The target is a response regulator receiver domain-containing protein from Dinghuibacter.

Target sequence: MSSKCAVVLIDDNEVDLFLHEQLLLRAGSFGPVWSFTNPRRALDHLASLPYIDPTERYPIVLLLDIKMPDMDGFSFLDRLDALPASLRRRCHVVLLSATLQIGDTIRAEAHPSVEAFVTKPLTITKLAEIATLVA

Starting nanobody, numbered sequentially: EVQLVESGGGLVQPGGSLRLSCAASGFGSSIYEVAWFRQAPGKEREFVAESSSDGSLQYGASVVGRFTMSRDDSKNTVYLQMNSLRAEDTAVYYCAALVSSPRGIIRFYWGQGTLVTVSS

The predicted pose of the binder on its target:
Amino acid sequence: MSSKCAVVLIDDNEVDLFLHEQLLLRAGSFGPVWSFTNPRRALDHLASLPYIDPTERYPIVLLLDIKMPDMDGFSFLDRLDALPASLRRRCHVVLLSATLQIGDTIRAEAHPSVEAFVTKPLTITKLAEIATLVA
Amino acid sequence: EVQLVESGGGLVQPGGSLRLSCAASGFGSSIYEVAWFRQAPGKEREFVAESSSDGSLQYGASVVGRFTMSRDDSKNTVYLQMNSLRAEDTAVYYCAALVSSPRGIIRFYWGQGTLVTVSS
Repeated sequence: MSSKCAVVLIDDNEVDLFLHEQLLLRAGSFGPVWSFTNPRRALDHLASLPYIDPTERYPIVLLLDIKMPDMDGFSFLDRLDALPASLRRRCHVVLLSATLQIGDTIRAEAHPSVEAFVTKPLTITKLAEIATLVA
Repeated sequence: EVQLVESGGGLVQPGGSLRLSCAASGFGSSIYEVAWFRQAPGKEREFVAESSSDGSLQYGASVVGRFTMSRDDSKNTVYLQMNSLRAEDTAVYYCAALVSSPRGIIRFYWGQGTLVTVSS
């Protein structure tokens, strides 16, 4: 149980968020799953983990939608980079988009936590490969 | 793992042509999207051309009408045909690609660069 990674889903699209959360639960390969439509609340949750869960060290996969109103995925990444290094090193970001454009991916790759990209929708096979990123 | 390898650079006279290649290696991998950039000495990296996943093509203003992209998905290779070359086209040319794994995870790669020199 404790060898599994946690997952944070961040997507303002409530339908996508629900479907992806159900898929993660069905896959059964992950530890806790937290879902946020609001990226600021996701950042607050991440920042709280050292105080709420101080003994847990498992990696955190962030499944982050690139395109969101107000705070887009790039702005989220800037704020993630500002978190304490010990927390940042636990974070493994996989960016989600309905379509991927190379200009966006070049911009995202400037952030050290970004490891991969996936087109929507998520699938069991995509999730299996995502799990290997933290193994 | 996946590597992008550019080739086709060299020395050419003004008005000449070169064809650059960018090949993605890696078992079962496929190019999702690709772009060419170039960097002349002392200058910032400049966008040259892009082939989007939907097949659309975009070109930088300095090269439109002279450069043409094409793809050969069976060889996992992208080409940049450069015609009517000018001295200001002298640069190291880099491909940048989104490459998909067989399971659908996409990663971004830069190639190592290939030098194009246009001089008389």

All structures and binding effects described here are computed, not measured.

## Step 1: I105M/F108K

In the binder's CDR3, Ile105 rests against target Val118, Lys126, Glu129 and Ile130, while Phe108 covers target Ile102, Ile106 and Glu109. Swapping them for methionine and lysine has a negative predicted effect, so the starting design remains the parent. The variant has no reliable pose, but lysine's charge probably suits the two target isoleucines poorly.

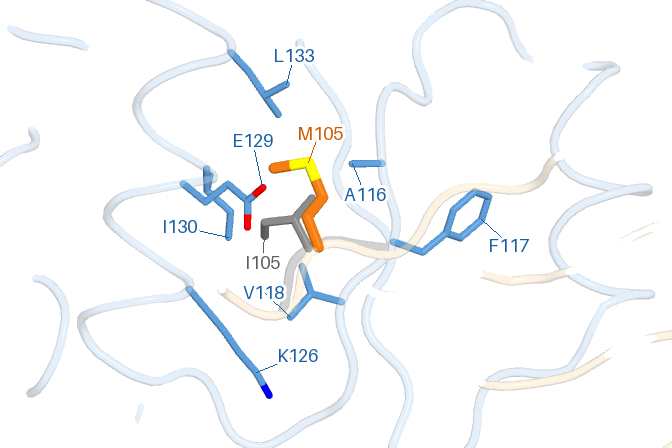
I105M near target Val118, Lys126, Glu129 and Ile130, with the old side chain gray, the new one orange and target residues blue. Dashes in these pictures mark polar contacts in a single prediction; some don't hold up in repeat predictions, and the text doesn't count them.

## Step 2: I105V/I106D

Binder Ile105 becomes valine, and its neighbor Ile106, which contacts target Leu100 and Phe117 and pairs with the Phe117 backbone, becomes aspartate. Predicted affinity decreases sharply. The binder's placement is uncertain, though burying a carboxylate against nonpolar side chains is a likely cost.

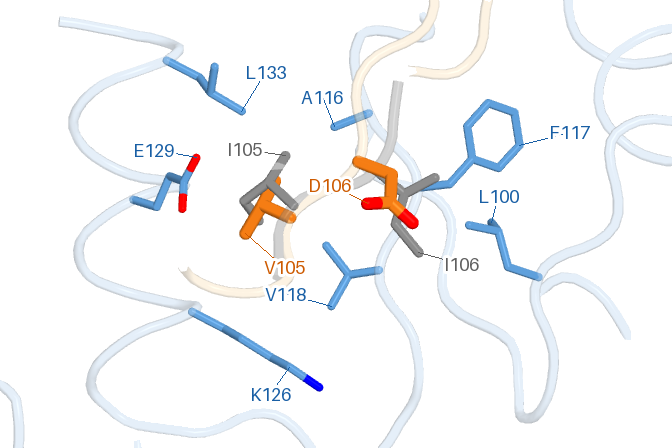
I105V/I106D beside target Leu100, Phe117, Val118 and Glu129.

## Step 3: V34R/L98N

Val34 in CDR1, which grazes target Ile102, becomes arginine, and Leu98 in CDR3, which leans on target Thr105, becomes asparagine. The predicted effect is strongly negative, and no dependable pose emerges. Either polar replacement could disturb the interface or the nanobody's own packing.

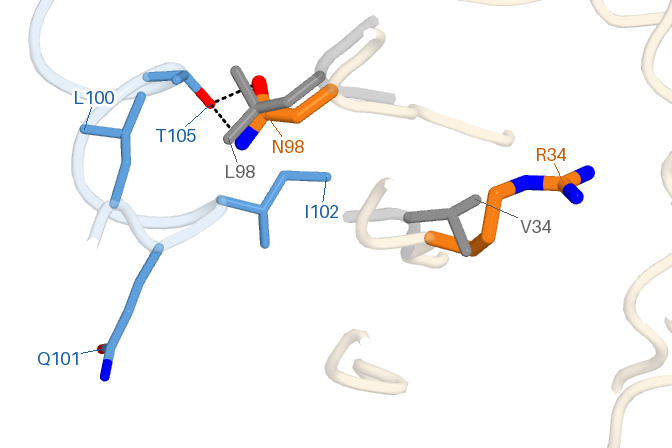
V34R/L98N with target Leu100, Gln101, Ile102 and Thr105.

## Step 4: I105R/F108Q

Arginine replaces binder Ile105, beside target Val118 and Ile130, and glutamine replaces binder Phe108, over target Ile102 and Ile106. Predicted affinity decreases steeply. The new contacts cannot be assigned with confidence, but both patches presumably lose hydrophobic cover.

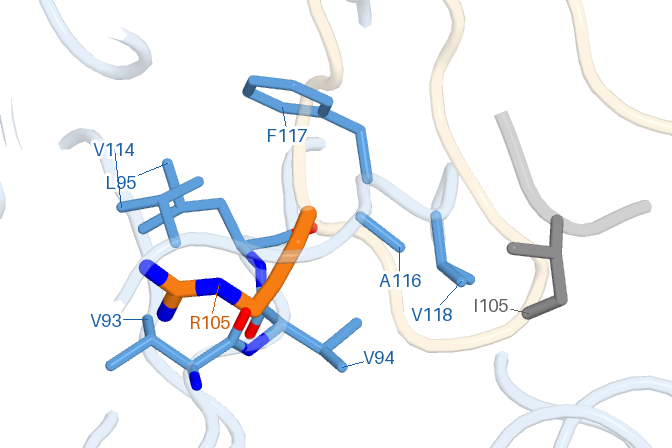
I105R laid onto the parent's pose, near target Ala116, Phe117 and Val118.

## Step 5: S52R/F108L

Ser52 in CDR2, which has no lasting target contact, becomes arginine, while binder Phe108, on target Ile102, Ile106 and Glu109, becomes leucine. The predicted effect is strongly positive, and this variant becomes the parent.

Leu108 keeps the same three partners, and Arg52 only brushes target Gln101. Leucine may fit the helix more comfortably, but the contacts do not explain so large a gain or show which swap supplies it.

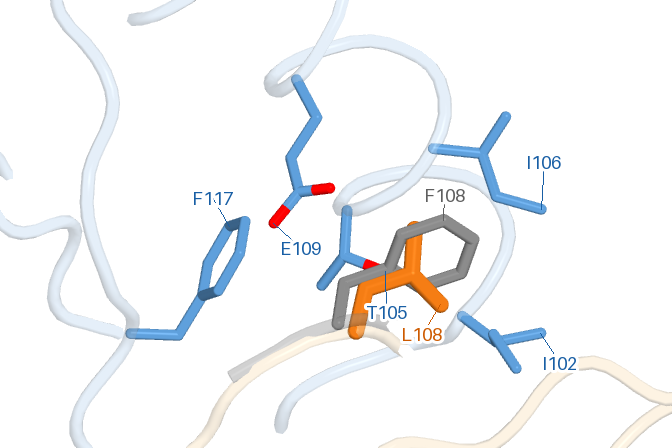
F108L against target Ile102, Thr105, Ile106 and Glu109.

## Step 6: V34I/L108A

Binder Val34, at the edge of target Ile102, grows to isoleucine, while Leu108, on the same target helix, shrinks to alanine. Predicted affinity decreases greatly, with no trustworthy pose. Alanine is probably too short to cover the helix, although crowding at position 34 may contribute.

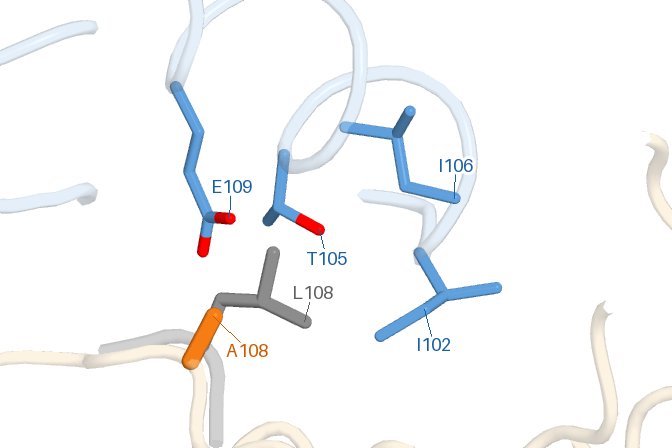
L108A facing target Ile102, Thr105, Ile106 and Glu109.

## Step 7: E50A/L108I

Glu50 in CDR2 and Leu108 in CDR3 both contact target Ile102, and become alanine and isoleucine. The pair has a large negative predicted effect. Ala50 loses its contact, whereas Ile108 retains leucine's partners. The cost may come from lost packing at position 50 or from isoleucine's branching close to the backbone.

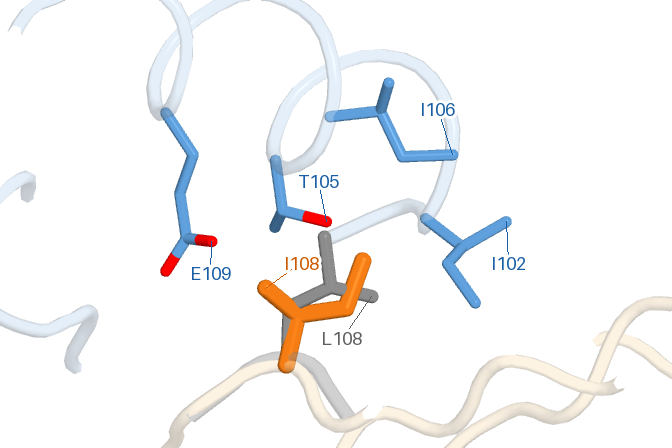
L108I beside target Ile102, Thr105, Ile106 and Glu109.

## Step 8: Y32F/G104Y

Tyr32 in CDR1 hydrogen-bonds to the target Leu100 backbone and lies against Leu100 and Thr119. Gly104 in CDR3 skims target Phe117, Val118, Lys126 and Glu129. With phenylalanine and tyrosine in their places, predicted affinity is essentially unchanged, and the parent stays.

Tyr104 settles against target Thr125, Lys126 and Glu129 and makes a backbone hydrogen bond to Glu129. However, Phe32 lacks the hydroxyl to bond with Leu100, and binder Ser101 loses its bond to Glu129. Gains and losses plausibly cancel.

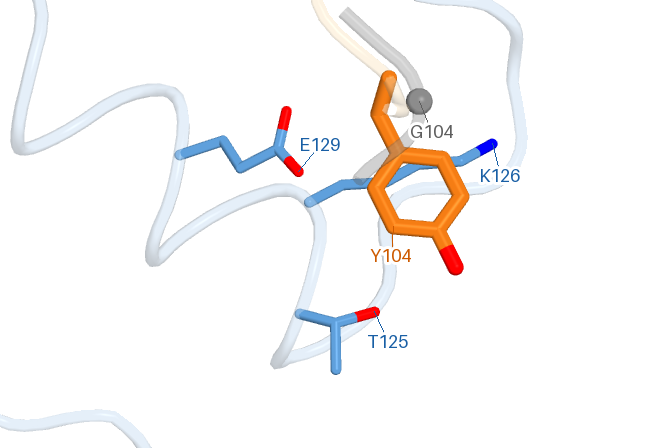
G104Y with target Thr125, Lys126 and Glu129.

## Step 9: R103S/I105V

In this parent, binder Arg103 touches target Thr125 and Glu129, and binder Ile105 touches Glu129 and Ile130. Shortening them to serine and valine has a roughly neutral predicted effect, so the variant is set aside. Both still reach Glu129, and Val105 meets target Val118. A new salt bridge from binder Arg107 to Glu129 may offset the lost packing.

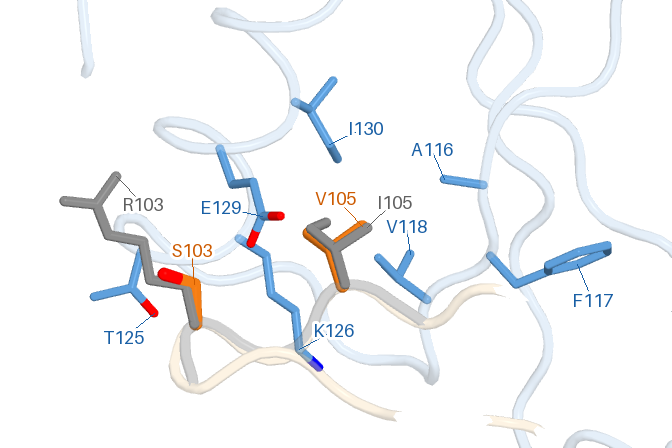
R103S/I105V near target Val118, Thr125, Glu129 and Ile130.

## Step 10: R103G/I106G

Glycine replaces both binder Arg103, on target Thr125 and Glu129, and binder Ile106, on target Leu100 and Phe117. Predicted affinity decreases markedly. Gly106 preserves the backbone pairing with Phe117 and Gly103 makes a backbone bond to Glu129, but the side-chain packing disappears, as does some from CDR1. Backbone bonds alone seem insufficient, and two glycines may also loosen the loop.

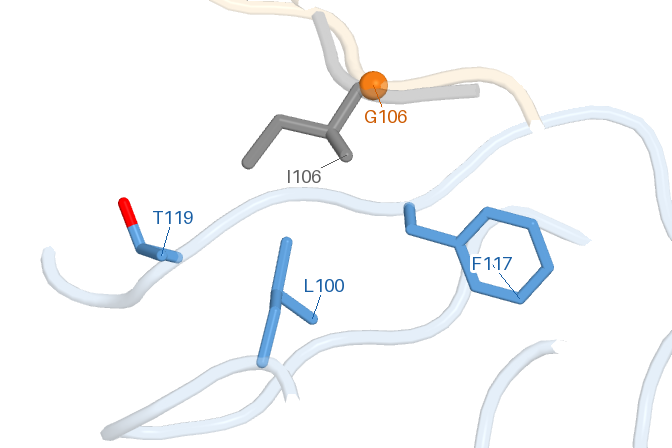
I106G beside target Leu100, Phe117 and Thr119.

## Step 11: V34L/L98T

Binder Val34, in faint contact with target Ile102, becomes leucine, and binder Leu98, now on target Ile102 and Thr105, becomes threonine. The predicted effect is strongly negative. Leu34 makes no stable contact, and Thr98 trades Ile102 for target Leu100. Despite some gains nearby, binder Tyr32 loses its packing, suggesting that the swaps unsettle CDR1.

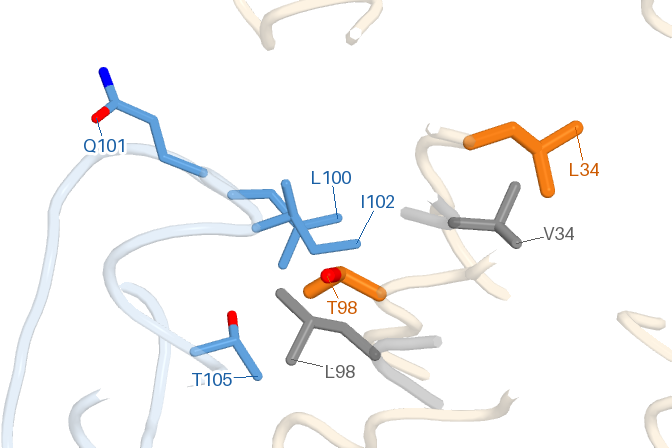
V34L/L98T with target Leu100, Gln101, Ile102 and Thr105.

## Step 12: A35W/E50I

Binder Ala35 and Glu50, both against target Ile102, become tryptophan and isoleucine. A large decrease in predicted affinity follows. Trp35 reaches target Ile102 and Ile106, but Ile50 hardly meets Ile102, and binder Tyr32 and Glu33 lose packing. The bulky ring may prop the surfaces apart.

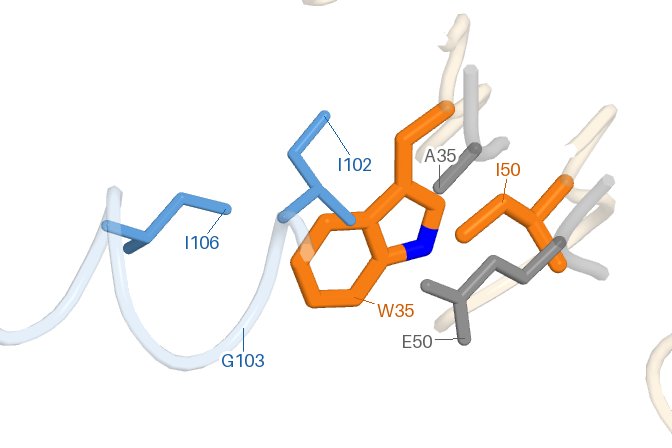
A35W/E50I around target Ile102, Gly103 and Ile106.

## Step 13: Y32N/S101A

Binder Tyr32 hydrogen-bonds to the target Leu100 backbone, and binder Ser101 to target Glu129. When they become asparagine and alanine, predicted affinity decreases. Neither new residue holds a target contact, and a new salt bridge from binder Arg103 to Glu129 apparently fails to compensate.

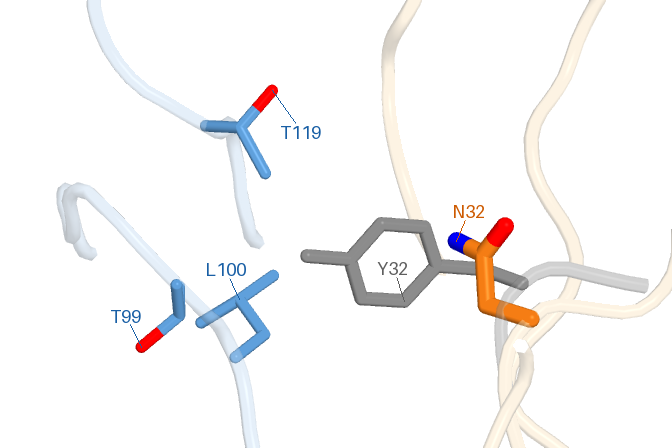
Y32N near target Thr99, Leu100 and Thr119.

## Step 14: S101Y/R103H

Tyrosine replaces binder Ser101, bonded to target Glu129, and histidine replaces binder Arg103, which lies along target Thr125 and Glu129. The predicted effect is negative. Tyr101 finds no steady partner, His103 only skims the helix, and binder Tyr32 loses packing. The rings probably match this polar surface less well.

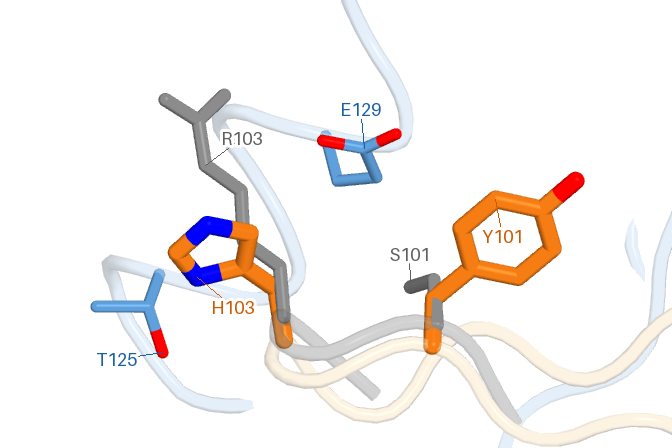
S101Y/R103H beside target Thr125 and Glu129.

## Step 15: V34A/I106L

Binder Val34, just touching target Ile102, becomes alanine, and binder Ile106, against target Leu100 and Phe117, becomes leucine. Predicted affinity increases, making this the new parent.

Leu106 keeps both partners and the backbone pairing, while Ala34 remains marginal. Elsewhere, binder Leu98 reaches target Leu100, binder Leu108 reaches target Thr105, and binder Arg107 forms a salt bridge with target Glu129, although binder Glu33 loses its packing against Ile102. Either swap may let the binder seat more snugly.

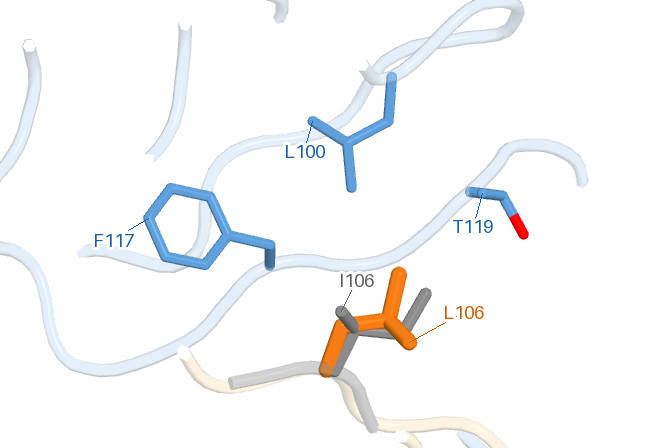
I106L with target Leu100, Phe117 and Thr119.

## Step 16: E33Q/I105V

Glu33 in CDR1, hydrogen-bonded to the target Ile102 backbone, becomes glutamine. Binder Ile105, here on target Val118, Lys126, Glu129 and Ile130, becomes valine. The predicted effect is positive, and both swaps are kept.

Gln33 bonds to the backbones of target Leu100 and Ile102 and rests against Gln101, which gains hydrogen bonds with binder Ser53. Val105 retains Val118 and Glu129. An amide can donate as well as accept hydrogen bonds, which may explain the gain, though E33Q is never tested alone.

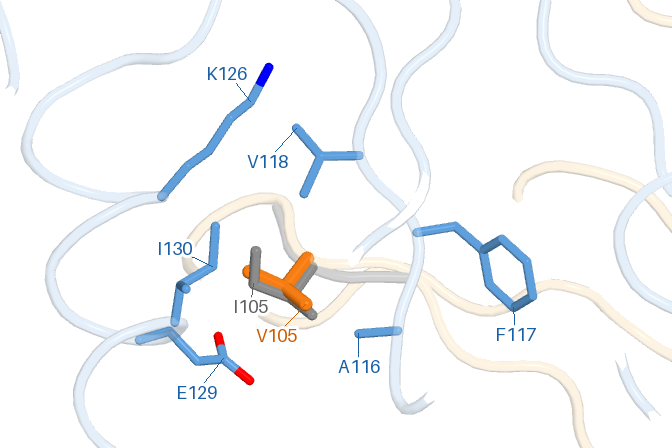
I105V near target Val118, Lys126, Glu129 and Ile130.

## The resulting design

The best design carries E33Q/V34A/S52R/I105V/I106L/F108L. Its predicted affinity is far above that of the start, and its interface is confidently modelled.

Final sequence: EVQLVESGGGLVQPGGSLRLSCAASGFGSSIYQAAWFRQAPGKEREFVAESRSDGSLQYGASVVGRFTMSRDDSKNTVYLQMNSLRAEDTAVYYCAALVSSPRGVLRLYWGQGTLVTVSS

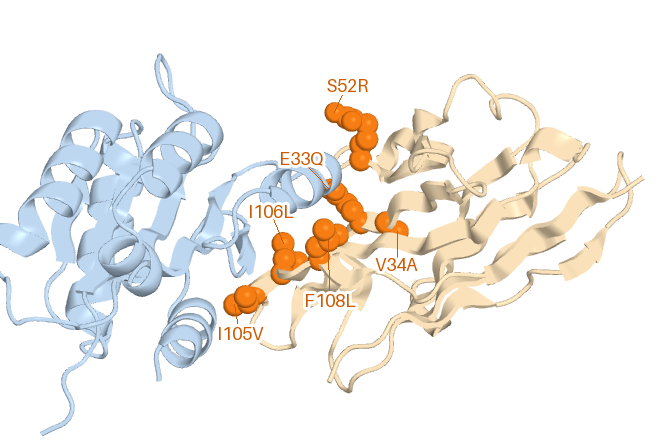
The whole complex, with the target pale blue, the binder pale orange and side chains changed from the start as orange spheres.

## What the predictions favor

The predictions favor close nonpolar cover for target Ile102, Thr105 and Ile106. Binder leucines at 98 and 108 provide it, supported by a small Ala35, Glu50 and framework Phe37 and Trp110. At the target's Phe117–Val118 strand, they favor leucine or isoleucine at binder 106, combining packing with backbone pairing, and valine or isoleucine at 105.

Polar contacts frame this core. Binder Gln33 and Ser53 engage the target's Leu100–Ile102 stretch, with an aromatic residue at 32 alongside, while binder Ser101 and Arg107 hold target Glu129.

Because all swaps come in pairs, warnings about single positions are inferences. In the binder, the predictions argue against charged, polar or tiny residues at 106 and 108, polar residues at 98, added bulk at 34 and 35, and replacing Glu50 or Ser101 with residues that give up their contacts.